The surface we are looking at belongs to ornithine carbamoyltransferase from Pseudomonadota. The binder covers a patch where a target helix lies beside a set of strands, with valine, leucine and tyrosine in the middle and charged side chains around the rim.

Here is the target: MTQNLRNRSRQGFETMSPLEVTALLANARTLQRAAQEGTTQPLLKGKNFGLLCEAADHPDAQLFRRAAVELGAHVAHIRPSLSELTTPQEVQHTARVLGRLYDAVECQGMPPALVQLVGGDAGVPVYDGIAGGDHPTARLADQLDGSSPPEDRRRFVLQALLIGTIA

And here is the starting design, a 68-residue minibinder: SSPVDRFREKFRRQISETGSLEGFDLSREKRELKKIKIEDPVYRGLLKIAIHIAEEHQKDEREQRRRQ

Predicted starting complex, target first:
């Protein structure tokens, strides 16, 4: 797998190579089998995620939290409106602090340009709605074995993405 | 090391060791924020944001416990 991880923009996932897709799905299938067998390993143990969104009860936020916590990570909900992102300096400062406190950050409901600005200064992975149903990778869940409900298949693909991007 | 770096180490150590920010003390950082002069706005801004994020993290943990 080639190393071009800095291009984890939302658009970058639209153009994954067939090799990258195959590897992602292989990892997701492994996670699916582990869940079915009750042998899921805490592959994200010790990792701390920031979840920037307005509402913690939004389905996308719940999916992200469940995906990460199930693999042993910690997730904290942080409201982006409370961070006072009104100037470029404030956005830069917020990004730097987030990258110092968290291993990765998921942004939901934020303008794409703002997410890219945060990602440029964080020094850790910053996702643009990676748990969202309209994310380019969401439909890859349709290629997992149908013995798991659709919601679970989406979770396994998301888990494979988190593991593959945070290391 | 800067006060933000010391804050980072304290924050990450507590998460690594306990899995929670329950009991994480922000009083030193809040006192430091009150003493910082305006002519160091980068440092003041970073510390203010760090305190806010830690408070949001603690608030989320309390909310999650109530829902459990």
């Amino acid at each position: 797998m080639t190393q071009n991880l800095r291009n984890r923009s939302r658009q970058g996932f639209e153009t994954m190579s067939p090799l990258e897709v195959t590897a992602l799905l292989a990892n997701a299938r492994t996670l699916q089998r582990a869940a079915q067998e009750g042998t899921t390993q805490p592959l994200l143990k010790g990792k701390n995620f920031g979840l920037l969104c307005e509402a913690a009860d939004h389905p996308d936020a719940q999916l992200f939290r469940r995906a990460a916590v199930e693999l042993g990570a910690h997730v904290a909900h942080i409201r982006p409106s409370l961070s006072e992102l009104t100037t470029p300096q404030e956005v830069q400062h917020t990004a730097r602090v987030l990258g110092r406190l968290y291993d990765a950050v998921e942004c939901q409901g934020m303008p794409p340009a703002l997410v890219q600005l945060v990602g440029g200064d964080a020094g850790v992975p910053v996702y643009d709605g990676i748990a969202g149903g309209d994310h380019p990778t969401a439909r890859l869940a349709d290629q997992l074995d149908g013995s798991s409900p659709p919601e679970d298949r989406r979770r396994f693909v998301l888990q494979a993405l988190l593991i593959g991007t945070i290391a | 090391s800067s006060p933000v770096d010391r804050f980072r180490e304290k924050f990450r150590r507590q998460i690594s060791e306990t899995g929670s920010l329950e009991g994480f003390d922000l009083s030193r950082e809040k006192r430091e924020l009150k003493k910082i002069k305006i002519e160091d706005p980068v440092y003041r801004g970073l510390l203010k944001i760090a305190i806010h994020i830690a408070e949001e993290h603690q608030k989320d943990e309390r909310e999650q416990r109530r829902r459990q």

All the structures are computed, so take every effect on binding as a prediction rather than a measurement. The binder meets the target with its first and third helices, and each step makes substitutions in the best design so far.

We begin with Phe11Leu/His57Gln. Phe11, on the binder's first helix, rests against target Leu101 and Tyr102. His57, on the third, touches target Ala76 and hydrogen-bonds to Tyr102. The pair ranks far lower, with no reliable placement on the target. Losing both rings around Tyr102 may be too much, but we cannot apportion the blame.

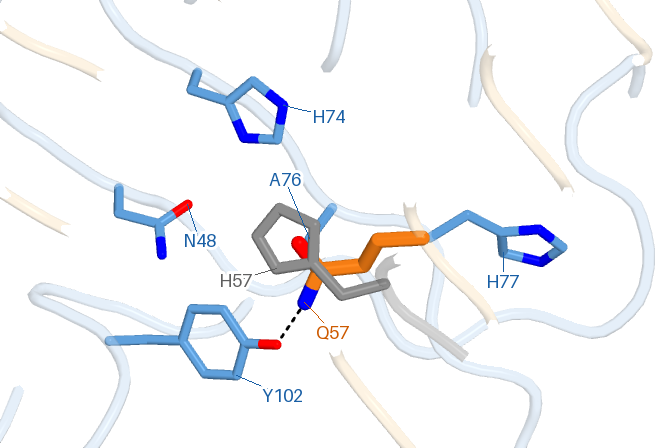
His57Gln near target Ala76 and Tyr102, with the old side chain gray, the new one orange and target residues blue. Only one of the repeated predictions is pictured each time, with dashes for its possible hydrogen bonds; the description keeps to bonds found in a majority of the models.

Next comes Arg12Lys/Gln64Arg. Arg12, in the first helix, forms a salt bridge with target Asp103 and a hydrogen bond to the Leu101 backbone, while Gln64, in the third, leans on target Arg65. The result is a large predicted loss, and the binding geometry is uncertain. A new positive charge beside Arg65 could contribute, as could lysine's shorter reach.

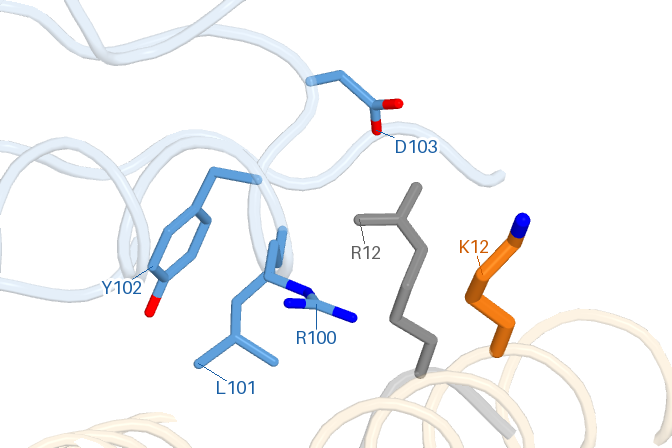
Arg12Lys beside target Leu101 and Asp103.

Now take Glu56Tyr. This third-helix glutamate lies against target Ile78 and pairs with Arg79. Tyrosine is predicted to diminish binding sharply. No trustworthy complex emerges, but a bulky neutral ring would give up the charge pairing and might crowd the site.

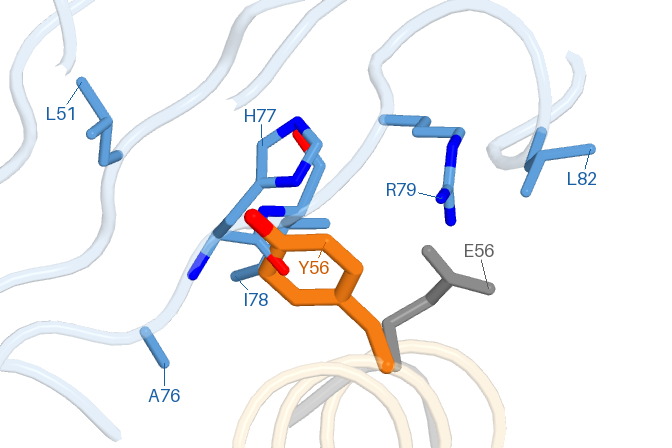
Glu56Tyr laid onto the earlier design's pose, near target Ile78, Arg79 and Leu82.

Arg12Tyr changes only the arginine that reaches target Leu101 and Asp103. It ranks lower, and its contacts cannot be read with confidence. Perhaps a stiff, uncharged ring suits this edge less well than a flexible arginine.

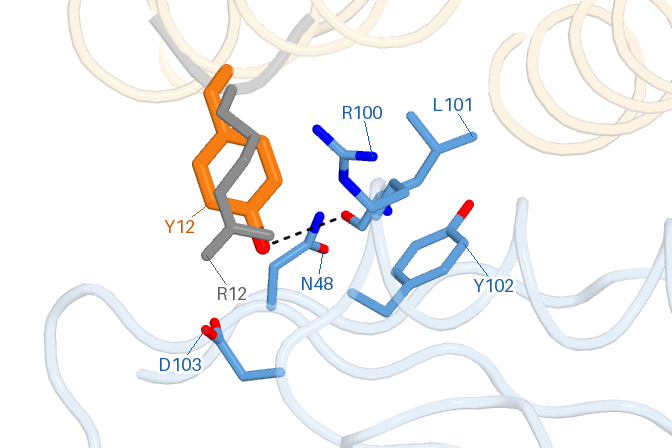
Arg12Tyr with target Leu101, Tyr102 and Asp103.

With His57Ile, we replace the histidine that sits against target Ala76 and Tyr102. The variant ranks far worse and has no dependable bound arrangement. Isoleucine cannot hydrogen-bond to the tyrosine and is shaped quite differently, so the site may need a side chain that is both flat and polar.

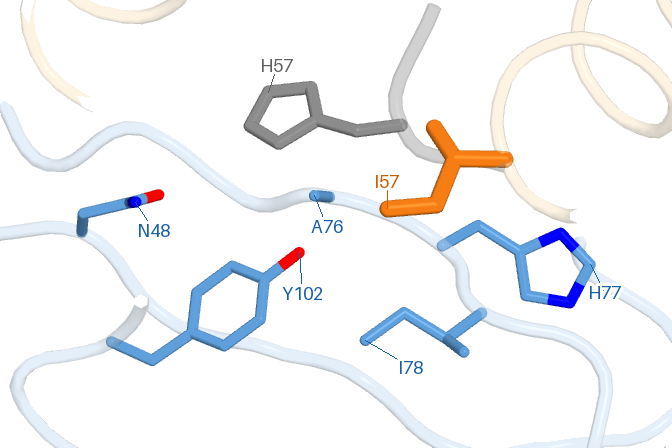
His57Ile near target Ala76, His77 and Tyr102.

Phe11Ile exchanges the ring lying on target Leu101 and Tyr102 for a smaller, branched side chain. The predicted loss is large, and the binder's position is unresolved. Isoleucine branches right next to the backbone, which may fit this helical position poorly.

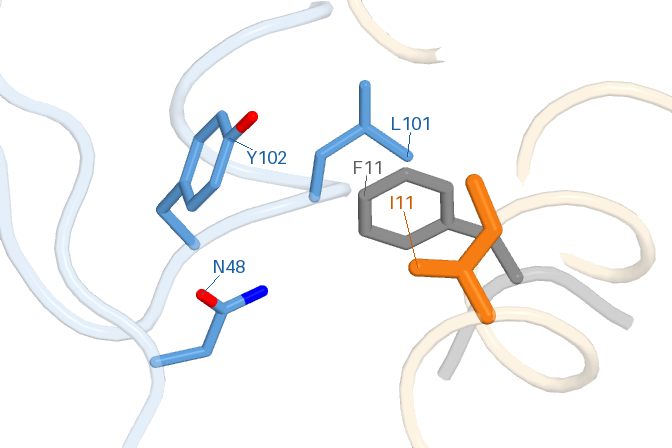
Phe11Ile facing target Asn48, Leu101 and Tyr102.

Consider Arg12Lys/Asp60Glu. Arg12 again starts out bonded to target Leu101 and Asp103. Asp60, on the third helix, pairs with target Arg65, touches Ala76 and His77, and hydrogen-bonds to the His77 backbone. Together the substitutions rank far lower, without a convincing complex. Both preserve charge, so geometry probably matters, though we cannot say at which position.

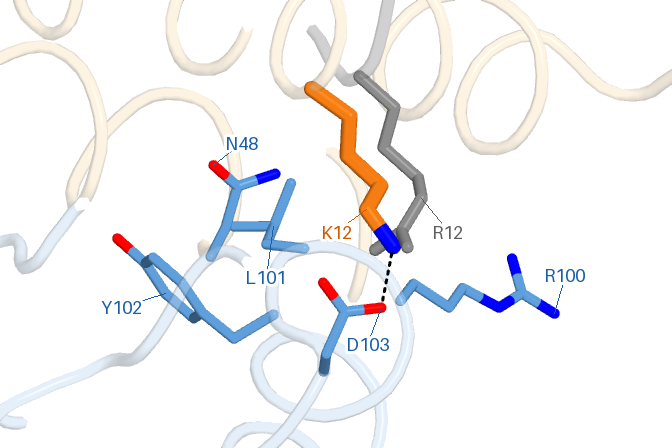
Arg12Lys with target Arg100, Leu101 and Asp103.

Glu56Asn puts a short amide in place of the glutamate that meets target Ile78 and Arg79. This is predicted to diminish binding. Asparagine only grazes target His77, Ile78 and Leu82, and the salt bridge is gone. Binder His57 and Asp60 also lose packing against target Tyr102 and Ala76, respectively, suggesting that the glutamate helps seat this whole stretch.

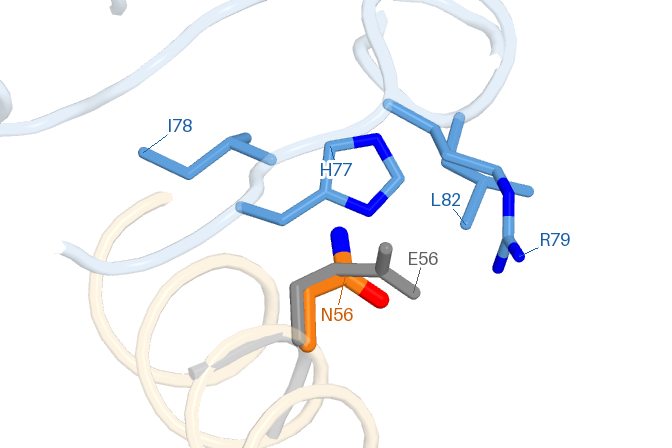
Glu56Asn among target His77, Ile78, Arg79 and Leu82.

His52Phe/Ile53Leu changes neighbors in the third helix. His52 touches target Leu82 and hydrogen-bonds to its backbone, while Ile53 nestles among target Val97, Leu98, Leu101 and Tyr102. The pair ranks worse, and how it would dock is unclear. The cause could be the missing hydrogen-bonding group, the altered hydrophobic shape, or both.

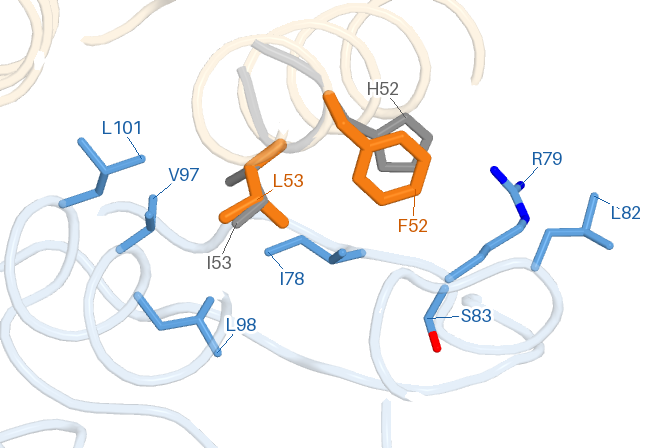
His52Phe and Ile53Leu near target Leu82, Val97, Leu98 and Leu101.

Glu56Trp returns to the glutamate beside target Ile78 and Arg79. We get a large predicted loss and no credible pose. Tyrosine, asparagine and tryptophan all remove the negative charge, and the aromatics fare worst, so bulk probably adds to the cost.

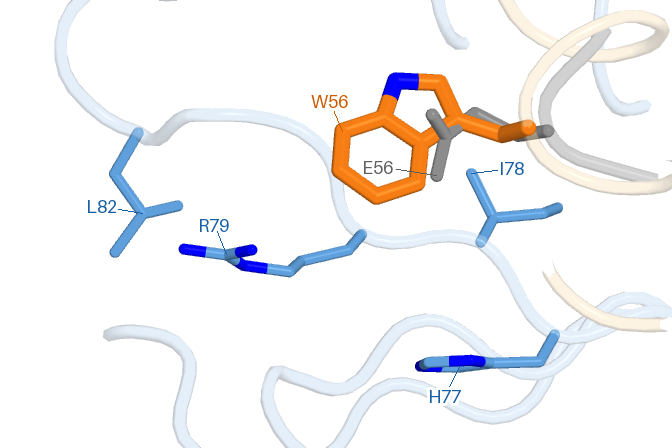
Glu56Trp beside target Ile78 and Arg79.

In the first helix, Arg8Ile replaces an arginine that lies along target Arg100 and hydrogen-bonds to its backbone. This is predicted to boost binding, and it becomes the best design so far. Isoleucine contacts target Arg100 and Leu101, and binder Glu56 gains a hydrogen bond to the target's Arg79 backbone. Meanwhile, binder Phe7 leaves target Leu101, and binder Arg12 loses its hydrogen bond and salt bridge. Nonpolar packing and less positive charge near Arg100 may outweigh those losses.

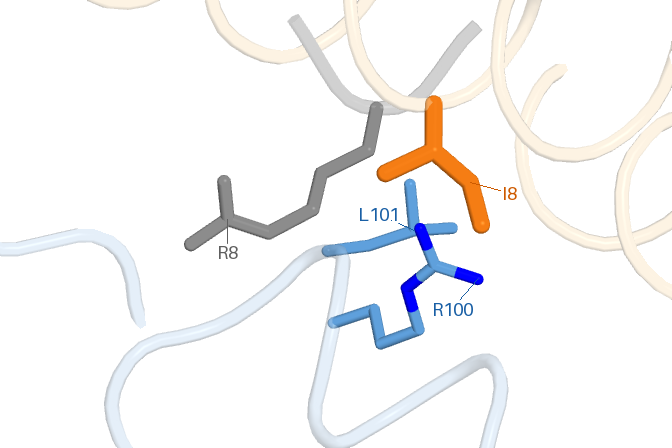
Arg8Ile against target Arg100 and Leu101.

On that design, Lys59Arg alters a third-helix lysine that sits close to the like charge of target Arg79. It ranks far higher and is carried forward. The new arginine still faces that charge, but it packs against Arg79 and hydrogen-bonds to both the backbone and side chain of target His77. Its broad, flat guanidinium group probably makes this possible. Binder Arg12 also recovers its bonds, and binder Glu56 adds packing against target Arg79.

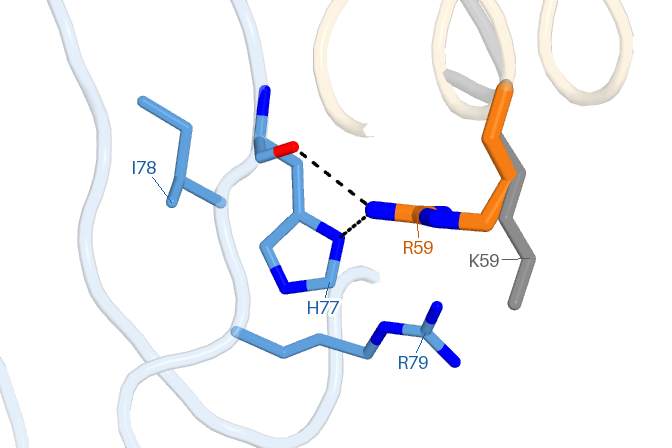
Lys59Arg with target His77, Ile78 and Arg79.

Tyr43Lys changes a third-helix residue that has no persistent contact with the target. The result is a predicted gain, and we keep it. Lysine makes no lasting contact either, so the interface offers no explanation.

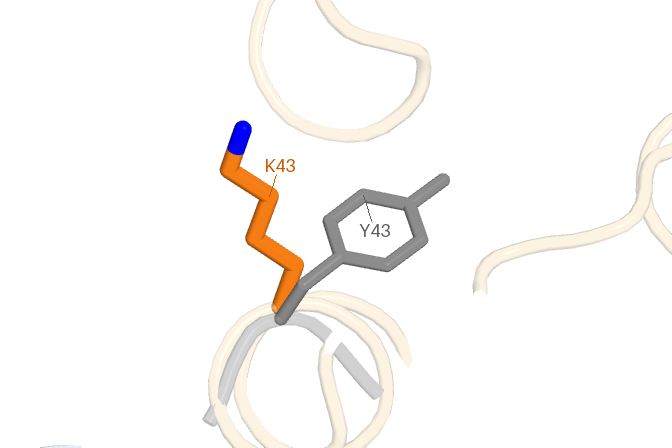
Tyr43Lys, with no target residue near enough to draw.

Further along that helix, Lys48Met replaces a lysine currently paired with target Glu84. The ranking is essentially unchanged, so lysine stays. Methionine does not engage the target, while binder Ile15 picks up contacts with target Asn48 and Tyr102. Either the salt bridge is worth little or those additions offset it.

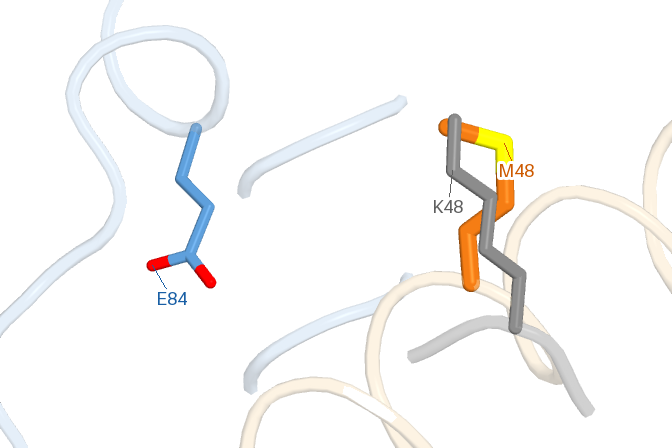
Lys48Met near target Glu84.

Now Phe11Leu/Glu61Asp. At this point Phe11 rests on target Leu101, and Glu61, in the third helix, has no regular target partner. The pair ranks better, and both substitutions are kept. Leucine still touches Leu101, and aspartate remains unengaged. Binder Ile15 gains packing with target Leu101 and Tyr102, plus a backbone hydrogen bond to Asn48, although binder Ile8 slips off Leu101 and binder Arg12 loses its bonds again. A smaller residue at position 11 may let the helix settle differently, but neither substitution is tested alone. Notice that Phe11Leu was part of a large predicted loss earlier, with a different partner and background.

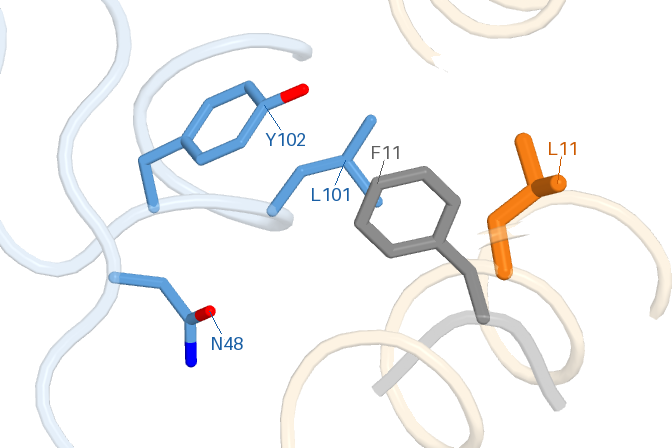
Phe11Leu facing target Asn48, Leu101 and Tyr102.

Pro41Met/Arg59Gln changes a third-helix proline that just brushes target His93, along with the arginine that engages target His77 and Arg79. This step ranks far lower. Neither new residue holds a target contact, and binder Leu46 comes away from target Arg96 and Val97, though binder Asp5 gains a backbone hydrogen bond to target Arg100. Given what Lys59Arg did, losing the arginine is the likelier cause, but the proline may matter too.

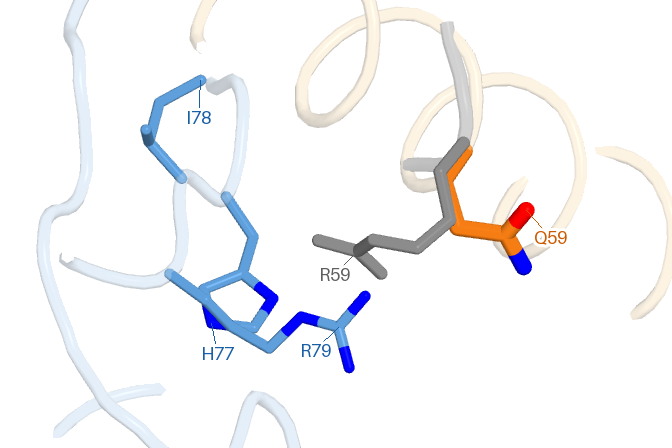
Arg59Gln beside target His77 and Arg79.

Gln14His involves a first-helix glutamine with no consistent target contact. The variant ranks about level and is not adopted. Histidine finds no partner either, and binder Ile15's bond to target Asn48 and binder Leu46's contact with target Val97 lapse without evident cost.

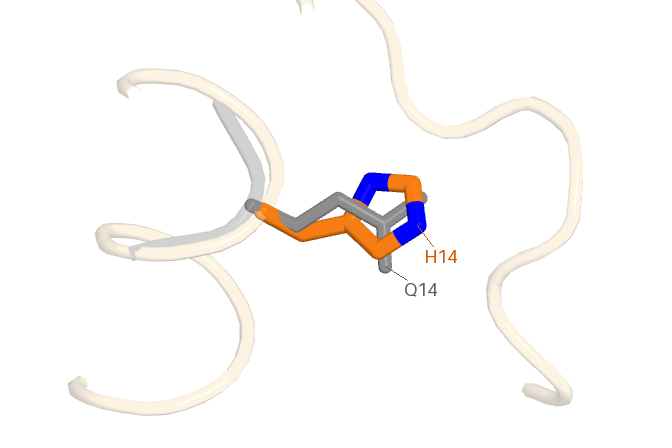
Gln14His, with no target residue close enough to show.

Lys48Arg revisits a lysine that now only skims target Ser83, Glu84 and Glu90. Predicted binding hardly moves, and lysine is retained. Arginine forms salt bridges with both glutamates, while binder Leu46 loses touch with target Val97. Taken with the methionine result, this suggests that charge pairs here add little, perhaps because water competes for them.

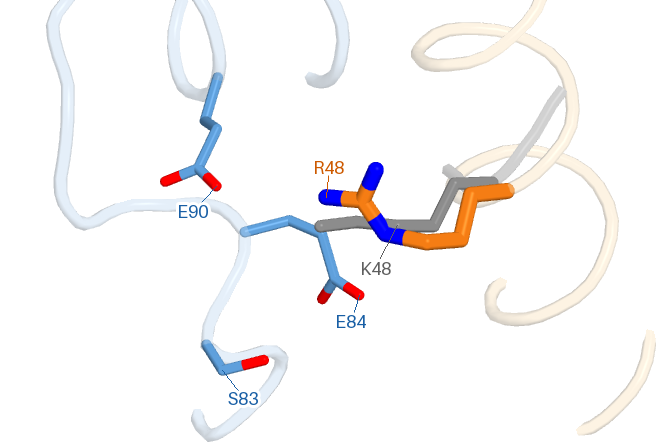
Lys48Arg near target Ser83, Glu84 and Glu90.

The best design overall carries Arg8Ile/Phe11Leu/Tyr43Lys/Lys59Arg/Glu61Asp. It ranks far higher than the start, and its interface is confidently predicted.

Here is its sequence: SSPVDRFIEKLRRQISETGSLEGFDLSREKRELKKIKIEDPVKRGLLKIAIHIAEEHQRDDREQRRRQ

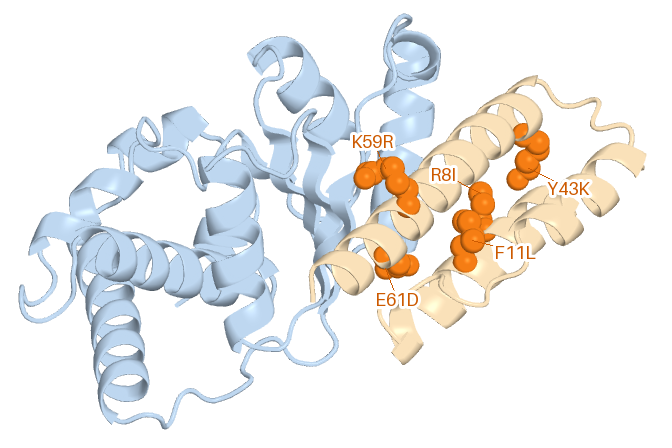
The whole final complex, with the target pale blue, the binder pale orange and side chains that differ from the start as orange spheres.

So what does this target want? The predictions favor aliphatic side chains over its helix, with binder Ile8, Leu11 and Ile15 around target Arg100, Leu101 and Tyr102, and binder Leu46, Ile49, Ala50 and Ile53 around target Val97. Beside that patch they favor precise polar contacts: binder Glu56 with target Arg79, binder His57 with target Tyr102, binder Arg59 with target His77, and binder Asp60 with target Arg65 and His77.

They disfavor neutral replacements at binder position 56, especially large aromatics, as well as isoleucine at 11 or 57 and tyrosine at 12. Extra salt bridges at 48 bring no predicted benefit. Above all, the predictions favor keeping the polar cluster on the third helix intact, with an arginine at 59 to reach the target's strand.